# Shaping a nanobody interface with the ribose transport protein RbsA

The target was the ribose transport ATP-binding protein RbsA from Bacillota, possibly a single domain of it: MMIGMNQIYKSFGQNDVLMGVDLEIREAEVHALMGENGAGKSTLMKILTGVYKADKGTIYDNGHEVQYKNTKDAEENGIAFIQQELNIWPNLTVLENLFLGKEKVKRFGLIDNKTMRKEALALFEKLNLKIELNELASNLSVGMQQMLEISKALMQDAKIIIMDEPTAALTNSEITVLFEQINKLKSEGVSICVYLAQNGRNF

The starting binder was a nanobody of 117 residues: QVQLAESGGGLVQPGGSLRLSCSASGGFSSARTVGWYRQAPGKQRELVASIGRYRRLLTNYADSVKGRFTISRDNVEKRVYLEMNNLKPEDTAVYYCNADVDFEDYWGQGTQVTVSS

Co-folded model of the target and the binder:
């Protein structure tokens, strides 16, 4: 078991959103959370990724109790969160989006574009992604913007990628491509947890 | 905060083998990637090999060393190794250990590898 959440409680004022909820994510597993009640499942993922703190319960990472203080803490421990609303900067290039806030620097603080380009191209080649690094992110389809978010998580060496309603704005053909890529990531040892709100009619 | 120390360099004949080792003062657990770069006289520093913490997707080799060099990471001994086989004069360079911690690079002082008959 890679990640465990045990008896998680969370309330917002008088609204009891989670009442003793359990979740288990195994290594190199695709775990799908299905259903119409997005508030509970979204809240659970936000607790795992350090967005919220649970009122009660425990989180385990490889059998050790952990508490992620914030999203940066979770990311440093290999947990990436891709929210339903994509966190891309449309007027920045693909390369700029991949390294935003984490730009590699040379001596004297200068940006090391050459190294960043080499890393990005190597990852895109391994994932068989045909995305131009100098392309503006706004010029990508929504499906390719999803791939950009996934690529950003992988550049940070995520061991688990949590996706909140990643199919909400996708066509049926784009959903098929997304899950093909998810299966490829699984084969590379990445664990994936996906929340799918509303109908799963096109799976 | 990360202090890197290389060892294992030296003089070797063409076709020979060497094993480079790198250690870190706090281990490598916080490093996104760890790897080896080299710089030959008159050339820029170039990537030789790198390895990720969790997945093979961040494991990369320079084309010139594929099939001859193997990078590995030993979490118990807190070391990173570069196995260099079938060495060629073109592999002569100073080899630097590198650790990328949150997209910030840390470097060792370097170890000389010389391939000469």
């Amino acid at each position: 078991m890679m990640i465990g959440m045990n008896q998680i409680y969370k309330s917002f004022g008088q609204n009891d959103v989670l009442m003793g909820v359990d979740l288990e994510i195994r290594e190199a597993e695709v775990h799908a959370l299905m259903g119409e009640n997005g508030a509970g499942k979204s809240t659970l993922m936000k607790i795992l990724t350090g967005v919220y703190k649970a009122d009660k319960g425990t989180i385990y990472d490889n059998g050790h109790e952990v508490q992620y203080k914030n999203t940066k803490d979770a990311e440093e421990n290999g947990i990436a969160f891709i929210q339903q609303e994509l966190n891309i900067w449309p007027n920045l290039t693909v390369l700029e989006n991949l390294f935003l806030g984490k730009e590699k620097v040379k001596r004297f603080g200068l940006i090391d574009n050459k190294t960043m380009r080499k890393e990005a191209l190597a990852l895109f080649e391994k994932l068989n992604l045909k995305i131009e690094l100098n392309e503006l992110a706004s010029n990508l389809s929504v499906g390719m913007q999803q791939m950009l978010e996934i690529s950003k998580a992988l550049m940070q060496d995520a061991k688990i990628i949590i996706m909140d309603e990643p199919t909400a704005a996708l066509t049926n053909s784009e959903i098929t491509v997304l899950f093909e890529q998810i299966n490829k990531l699984k084969s590379e040892g990445v664990s994936i947890c996906v929340y799918l709100a509303q109908n799963g009619r096109n799976f | 905060q990360v202090q890197l120390a290389e060892s294992g360099g030296g003089l070797v004949q063409p076709g020979g083998s060497l094993r480079l080792s790198c250690s870190a003062s706090g281990g490598f657990s916080s490093a996104r990637t760890v790897g080896w770069y080299r710089q030959a006289p008159g050339k820029q520093r170039e990537l030789v090999a790198s390895i990720g913490r969790y997945r093979r997707l961040l494991t990369n080799y320079a084309d010139s060393v594929k099939g001859r060099f193997t990078i590995s990471r030993d979490n118990v001994e807190k070391r990173v190794y570069l196995e260099m086989n079938n060495l060629k004069p073109e592999d002569t360079a100073v080899y630097y250990c590198n650790a990328d911690v949150d997209f910030e690079d840390y470097w060792g002082q370097g170890t000389q590898v010389t391939v000469s008959s």

The site combined a hydrophobic patch around target L127 and L154 with charged residues, including K102, K104, E119, K126, D157 and E188. The binder's CDR2 loop lay across the patch, its backbone hydrogen-bonded to target K126 and D157. The acidic CDR3 paired with target K102 and K104, while R32 of CDR1 formed a salt bridge with target E119.

All structures and binding effects described here were computed rather than measured. Residues are numbered sequentially along each chain, not by an antibody convention. Each variant was made from, and compared with, the best design so far, called the baseline.

## 1. L58P

The binder was changed by L58P in CDR2, and what followed for predicted binding was severe impairment. L58 had rested against target D157, whereas the variant could not be placed reliably. Proline restricts the backbone and removes its amide hydrogen, which may have disturbed the neighboring hydrogen bonds to target K126.

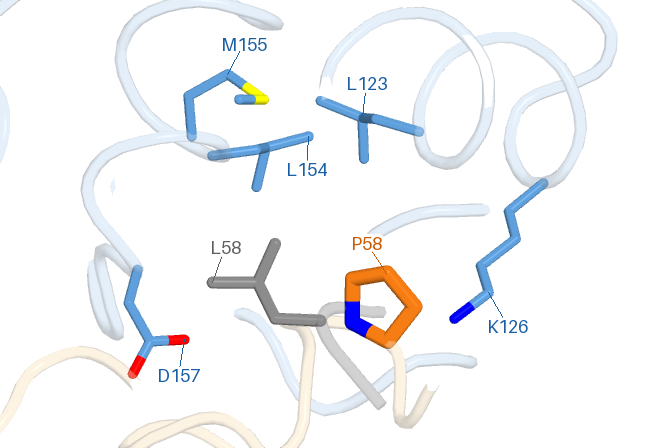
L58P laid onto the baseline pose, with the old side chain gray, the new one orange, and target residues including K126 and D157 blue. Throughout, dashed lines are the polar contacts of just the one model drawn; a bond that most other predictions lack is treated as absent in the text.

## 2. T59W and D102E

With T59W in CDR2 and D102E in CDR3, computed affinity worsened greatly. The backbone of T59 had bonded to target K126, and D102 had paired with target K102. No dependable binding mode emerged. The bulky tryptophan was the more drastic change, but neither substitution was tested alone.

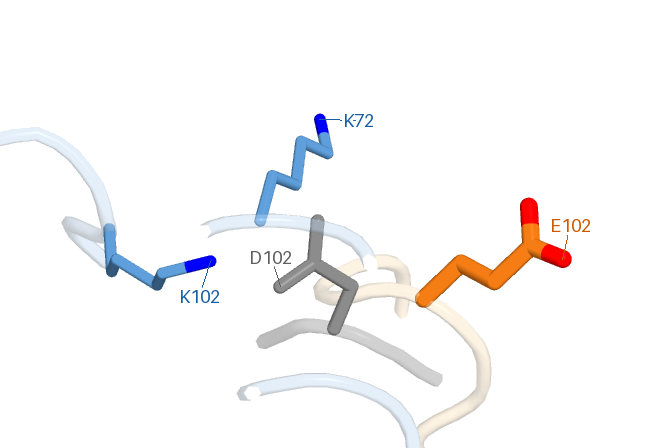
D102E laid onto the baseline pose, beside target K72 and K102.

## 3. R56K

R56K in CDR2 probably left the modelled binder holding the target about as tightly. Arginine had only grazed target K126, and lysine lay against target E188 instead. Exchanging one long cationic side chain for another seemed to matter little, and the baseline was kept.

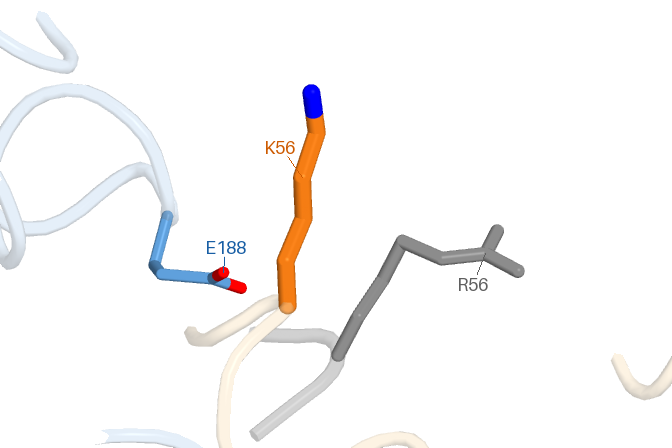
R56K beside target E188.

## 4. Y54R

The Y54R variant was predicted to keep roughly the affinity of the baseline. This CDR2 tyrosine had packed against target D157 and K159. Arginine retained the K159 contact and engaged D157 through a salt bridge and a hydrogen bond, but binder R53 lost its backbone bond to D157. Gain and loss may have cancelled, and tyrosine stayed.

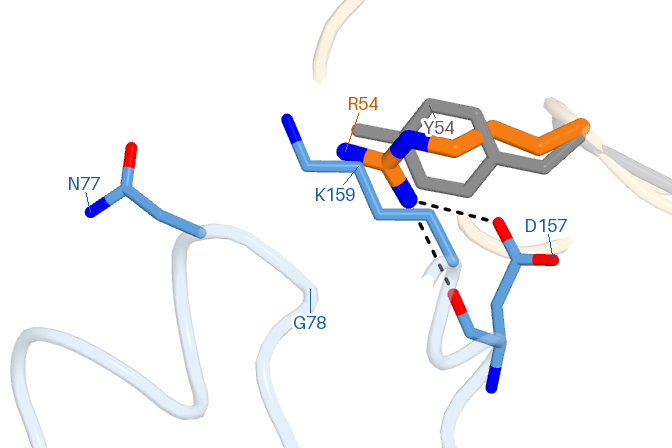
Y54R among target N77, G78, D157 and K159.

## 5. R32K and Y54F

With R32K and Y54F, predicted binding weakened sharply, and the binder's placement became uncertain. R32 had paired with target E119, bonded to the M155 backbone and touched Q156; binder Y54 had lain against target D157 and K159. Lysine offers fewer hydrogen-bonding options than arginine, and phenylalanine lacks the tyrosine hydroxyl. Either loss could have been responsible.

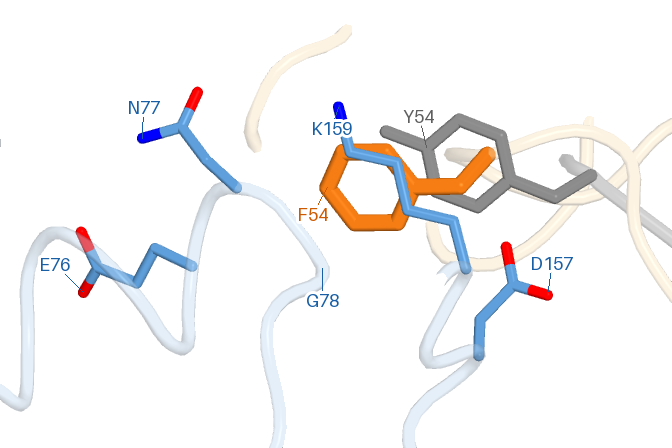
Y54F near target E76, N77, D157 and K159.

## 6. R55H

The R55H substitution in CDR2 greatly enhanced predicted affinity. Histidine gave up arginine's salt bridge with target D157 and its bond to the A158 backbone, but kept the bond to the L154 backbone and the packing against L154, D157 and V190. Meanwhile, binder R56 gained hydrogen bonds to the backbones of target S187 and E188. A more compact residue may have let the loop settle better. R55H was carried forward.

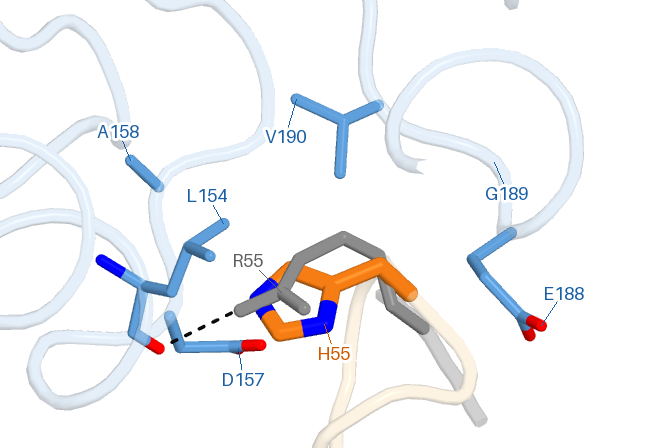
R55H among target L154, D157, A158 and V190.

## 7. L57F

The binder was next changed by L57F in CDR2, with no net effect on computed binding. Leucine had already contacted target L123, K126, L127, L154 and E188. Phenylalanine kept these and also reached K184, L185 and V190. The patch apparently had room for a larger hydrophobic group without rewarding it, and leucine was retained.

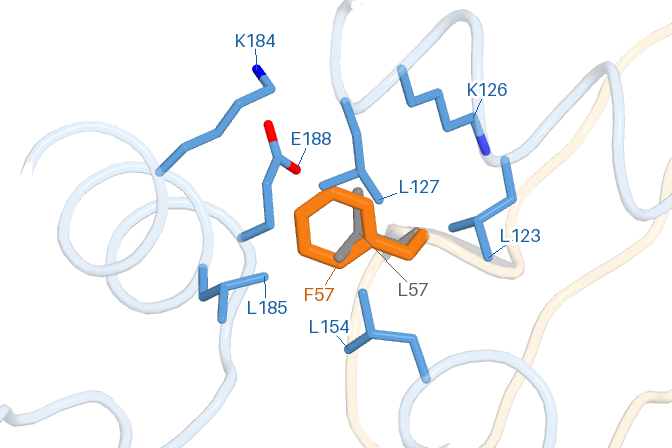
L57F among target L123, L127, L154 and L185.

## 8. D100N and F103Y

After D100N and F103Y in CDR3, predicted affinity was about maintained. Position 100 lost its salt bridge with target K104, but also its proximity to the like-charged E119. The ring at 103 exchanged target F99 and K104 for M116. Binder E104 took over from D105 in pairing with target K104, perhaps compensating for the losses. Neither substitution was adopted.

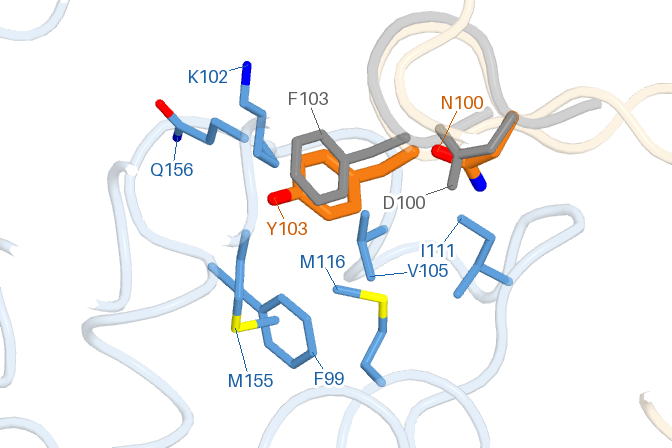
F103Y and D100N with target F99, K102, M116 and Q156.

## 9. G52E

G52E in CDR2 probably left the modelled binder holding the target far less tightly. Glycine had only brushed target D157, and the variant found no reliable orientation. Glutamate added both bulk and negative charge near that aspartate, so crowding or repulsion was a plausible cause.

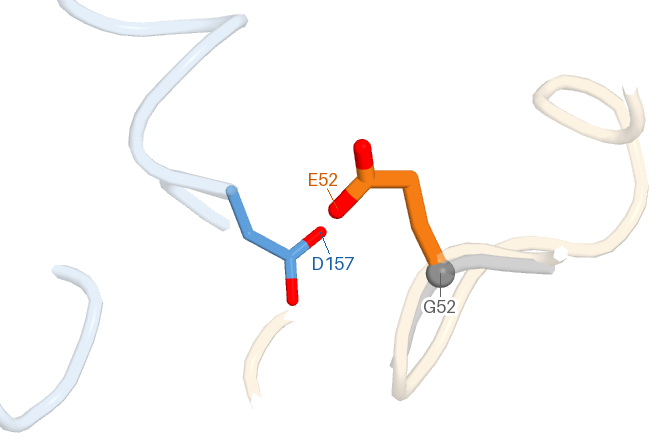
G52E laid onto the baseline pose, beside target D157.

## 10. D102Y

The D102Y variant was expected to retain about the same affinity. The salt bridge from CDR3 to target K102 gave way to tyrosine packing against target E76. This suggested that the ion pair was replaceable, but the baseline did not change.

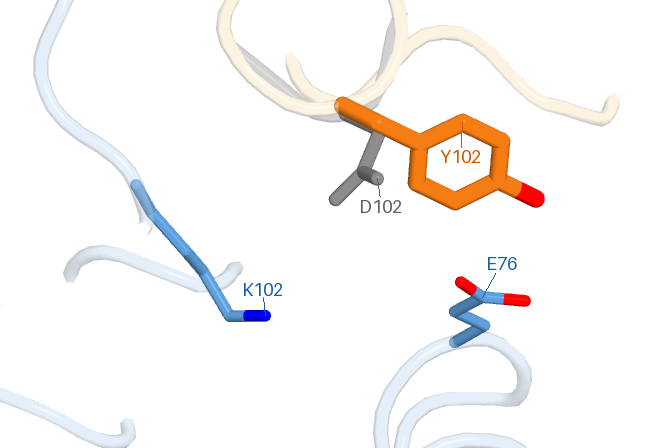
D102Y with target E76 and K102.

## 11. D100S and D102T

With D100S and D102T, computed binding weakened. The salt bridges to target K104 and K102 became a hydrogen bond and a packing contact, respectively. Binder F103 also left target F99, K104 and Q156 and touched G101. Removing both charges may have loosened CDR3, although the individual effects could not be separated.

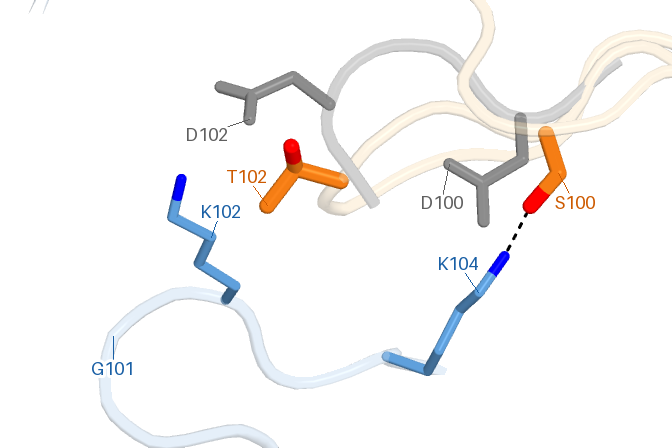
D102T and D100S near target G101, K102 and K104.

## 12. D100R

The D100R substitution greatly reduced predicted affinity. Arginine lay against target I111 instead of pairing with K104. The salt bridges from binder R32 to target E119 and from binder D102 to target K102 also disappeared. Since neutral asparagine had been tolerated alongside F103Y, the likelier problem was a large positive group facing a lysine.

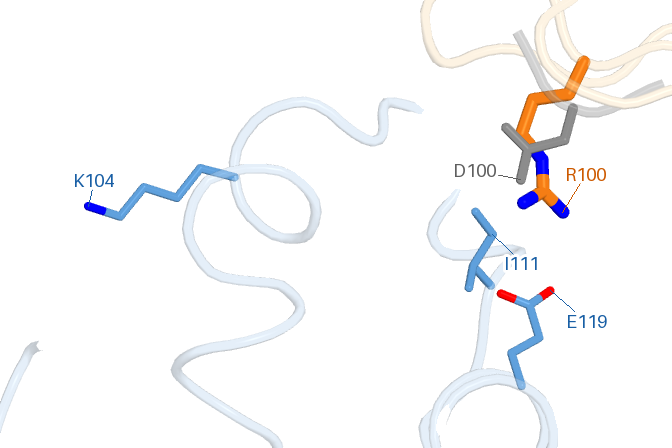
D100R with target K104, I111 and E119.

## 13. Y54E and D105Q

The binder was changed by Y54E and D105Q, and the predicted result was a large impairment, with no well-defined complex. Glutamate put a negative charge where tyrosine had met target D157 and K159, while glutamine removed a CDR3 charge that had paired with target K104. Either or both could have contributed.

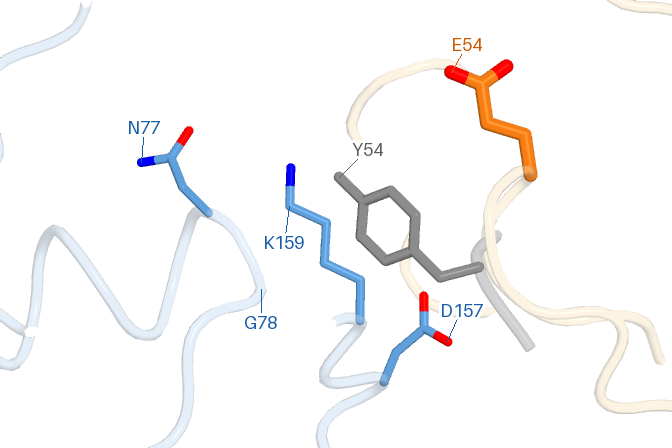
Y54E laid onto the baseline pose, near target N77, G78, D157 and K159.

## 14. H55I and F103Q

After H55I and F103Q, computed affinity improved. Isoleucine kept the packing against target L154 and D157 and exchanged V190 for K159. The hydrogen bond to L154 was lost, but the backbone of I55 bonded to D157. In CDR3, glutamine stayed against target K102, left F99, K104 and Q156, touched E103 and formed a backbone-to-backbone bond with V105.

Binder Y54 also gained contacts with target N77 and G78. Against this, binder R56 lost its backbone bond to target E188, binder D102 lost its salt bridge, and binder D105 approached the like-charged target D112. Both loops appeared to have adjusted, so neither substitution could be credited alone. Both were carried forward.

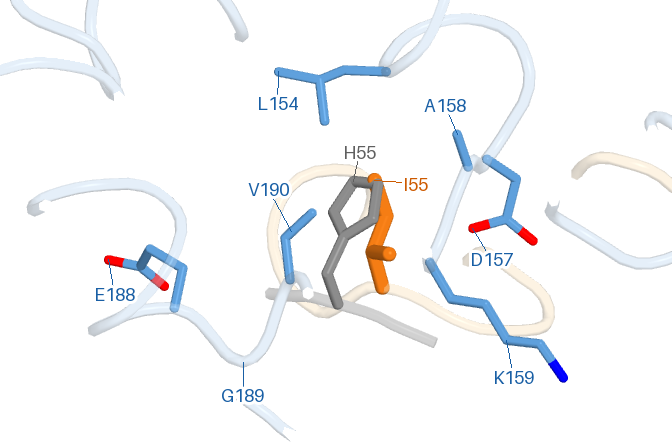
H55I among target L154, D157, K159 and V190.

## 15. L57E and D100I

Together, L57E and D100I probably left the modelled binder far more weakly attached, and no trustworthy arrangement was found. Glutamate brought a charge to where leucine had met target L127, L154 and the acidic E188. Isoleucine could not preserve the salt bridge with target K104. Each seemed a chemical mismatch, but their shares were unresolved.

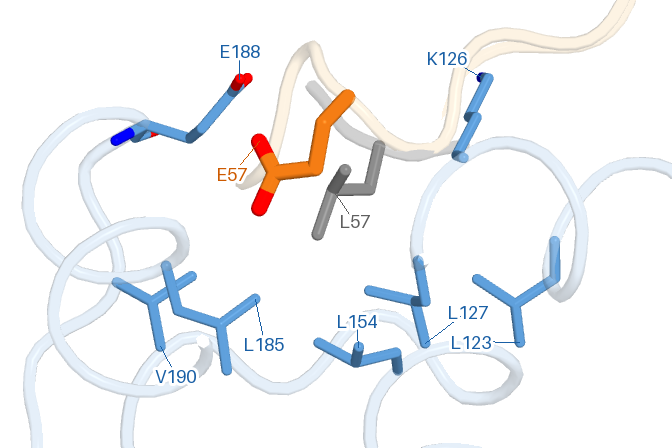
L57E among target K126, L127, L154 and E188.

## 16. R53P and R56V

The variant carrying R53P and R56V was predicted to lose much of its affinity, and its position on the target was unclear. In the baseline, the R53 backbone bonded to target D157, and R56 now formed a salt bridge with target E188. Proline may have distorted CDR2, and valine could not supply the charge; the pair did not distinguish these explanations.

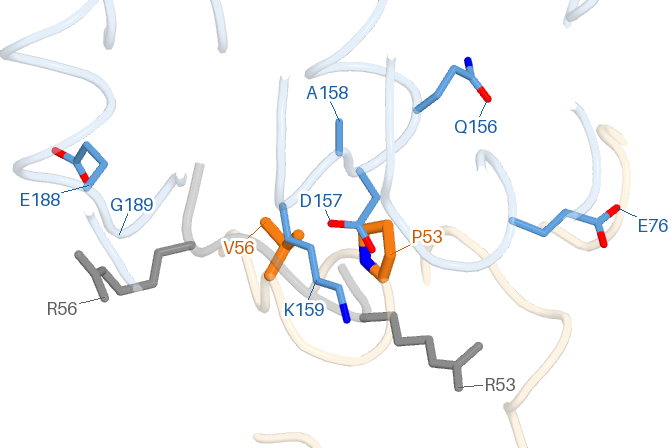
R56V and R53P laid onto the baseline pose, near target D157, K159 and E188.

## 17. R56F

With R56F, predicted binding weakened greatly, leaving no convincing placement. Phenylalanine could not replace arginine's salt bridge with target E188. Together with the tolerance of lysine in an earlier baseline, this suggested a preference for a flexible, positive side chain.

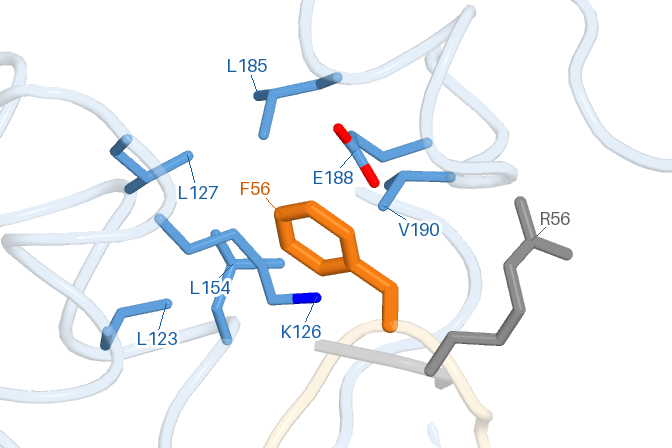
R56F with target K126, L154, L185 and E188.

## 18. Y54S

The Y54S substitution sharply reduced computed affinity, and the complex could not be modelled with confidence. Tyrosine had spanned target N77, G78, D157 and K159. Serine was probably too short to cover that surface, whereas the long arginine had earlier been tolerated.

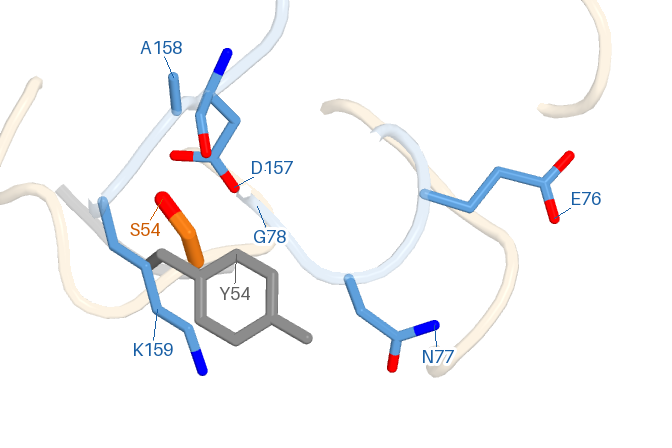
Y54S laid onto the baseline pose, near target N77, G78, D157 and K159.

## The resulting design and the target's preferences

The best design was variant 14, which differed from the start by R55I and F103Q: QVQLAESGGGLVQPGGSLRLSCSASGGFSSARTVGWYRQAPGKQRELVASIGRYIRLLTNYADSVKGRFTISRDNVEKRVYLEMNNLKPEDTAVYYCNADVDQEDYWGQGTQVTVSS

It was predicted to bind far better than the starting nanobody, and its interface was modelled with confidence.

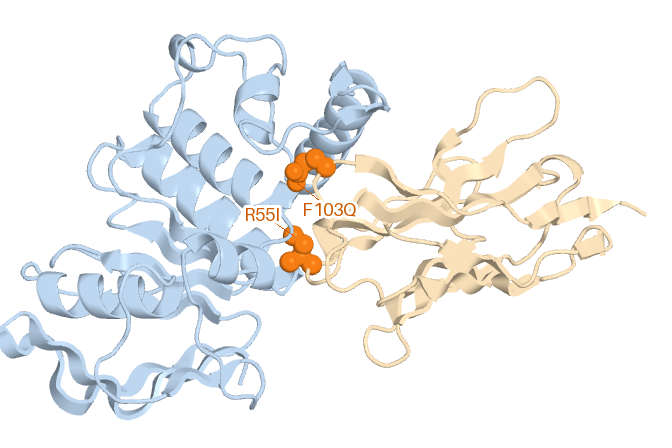
The whole final complex, with the target pale blue, the binder pale orange and the side chains that differ from the start as orange spheres.

The predictions favored a CDR2 whose backbone bonded to target K126 and D157, with a hydrophobic residue at binder position 57 against target L127 and L154. They preferred a large side chain at binder position 54, tyrosine or arginine, and a positive one at 56, near target E188. At binder position 55, histidine outperformed arginine, and isoleucine did better still when accompanied by Q103.

Outside CDR2, the favored design kept binder R32 against target E119 and acidic residues at 100 and 105 beside target K104. Binder positions 102 and 103 appeared more adaptable.

The predictions disfavored binder glutamate at 52, serine at 54, phenylalanine at 56, proline at 58 and arginine at 100. Acids at 54 and 57 were also suspect, though tested only in pairs. Added contacts alone did not ensure a predicted gain; what seemed to count was side chains that suited the local surface while letting both loops keep their backbone bonds and charge pairs with the target.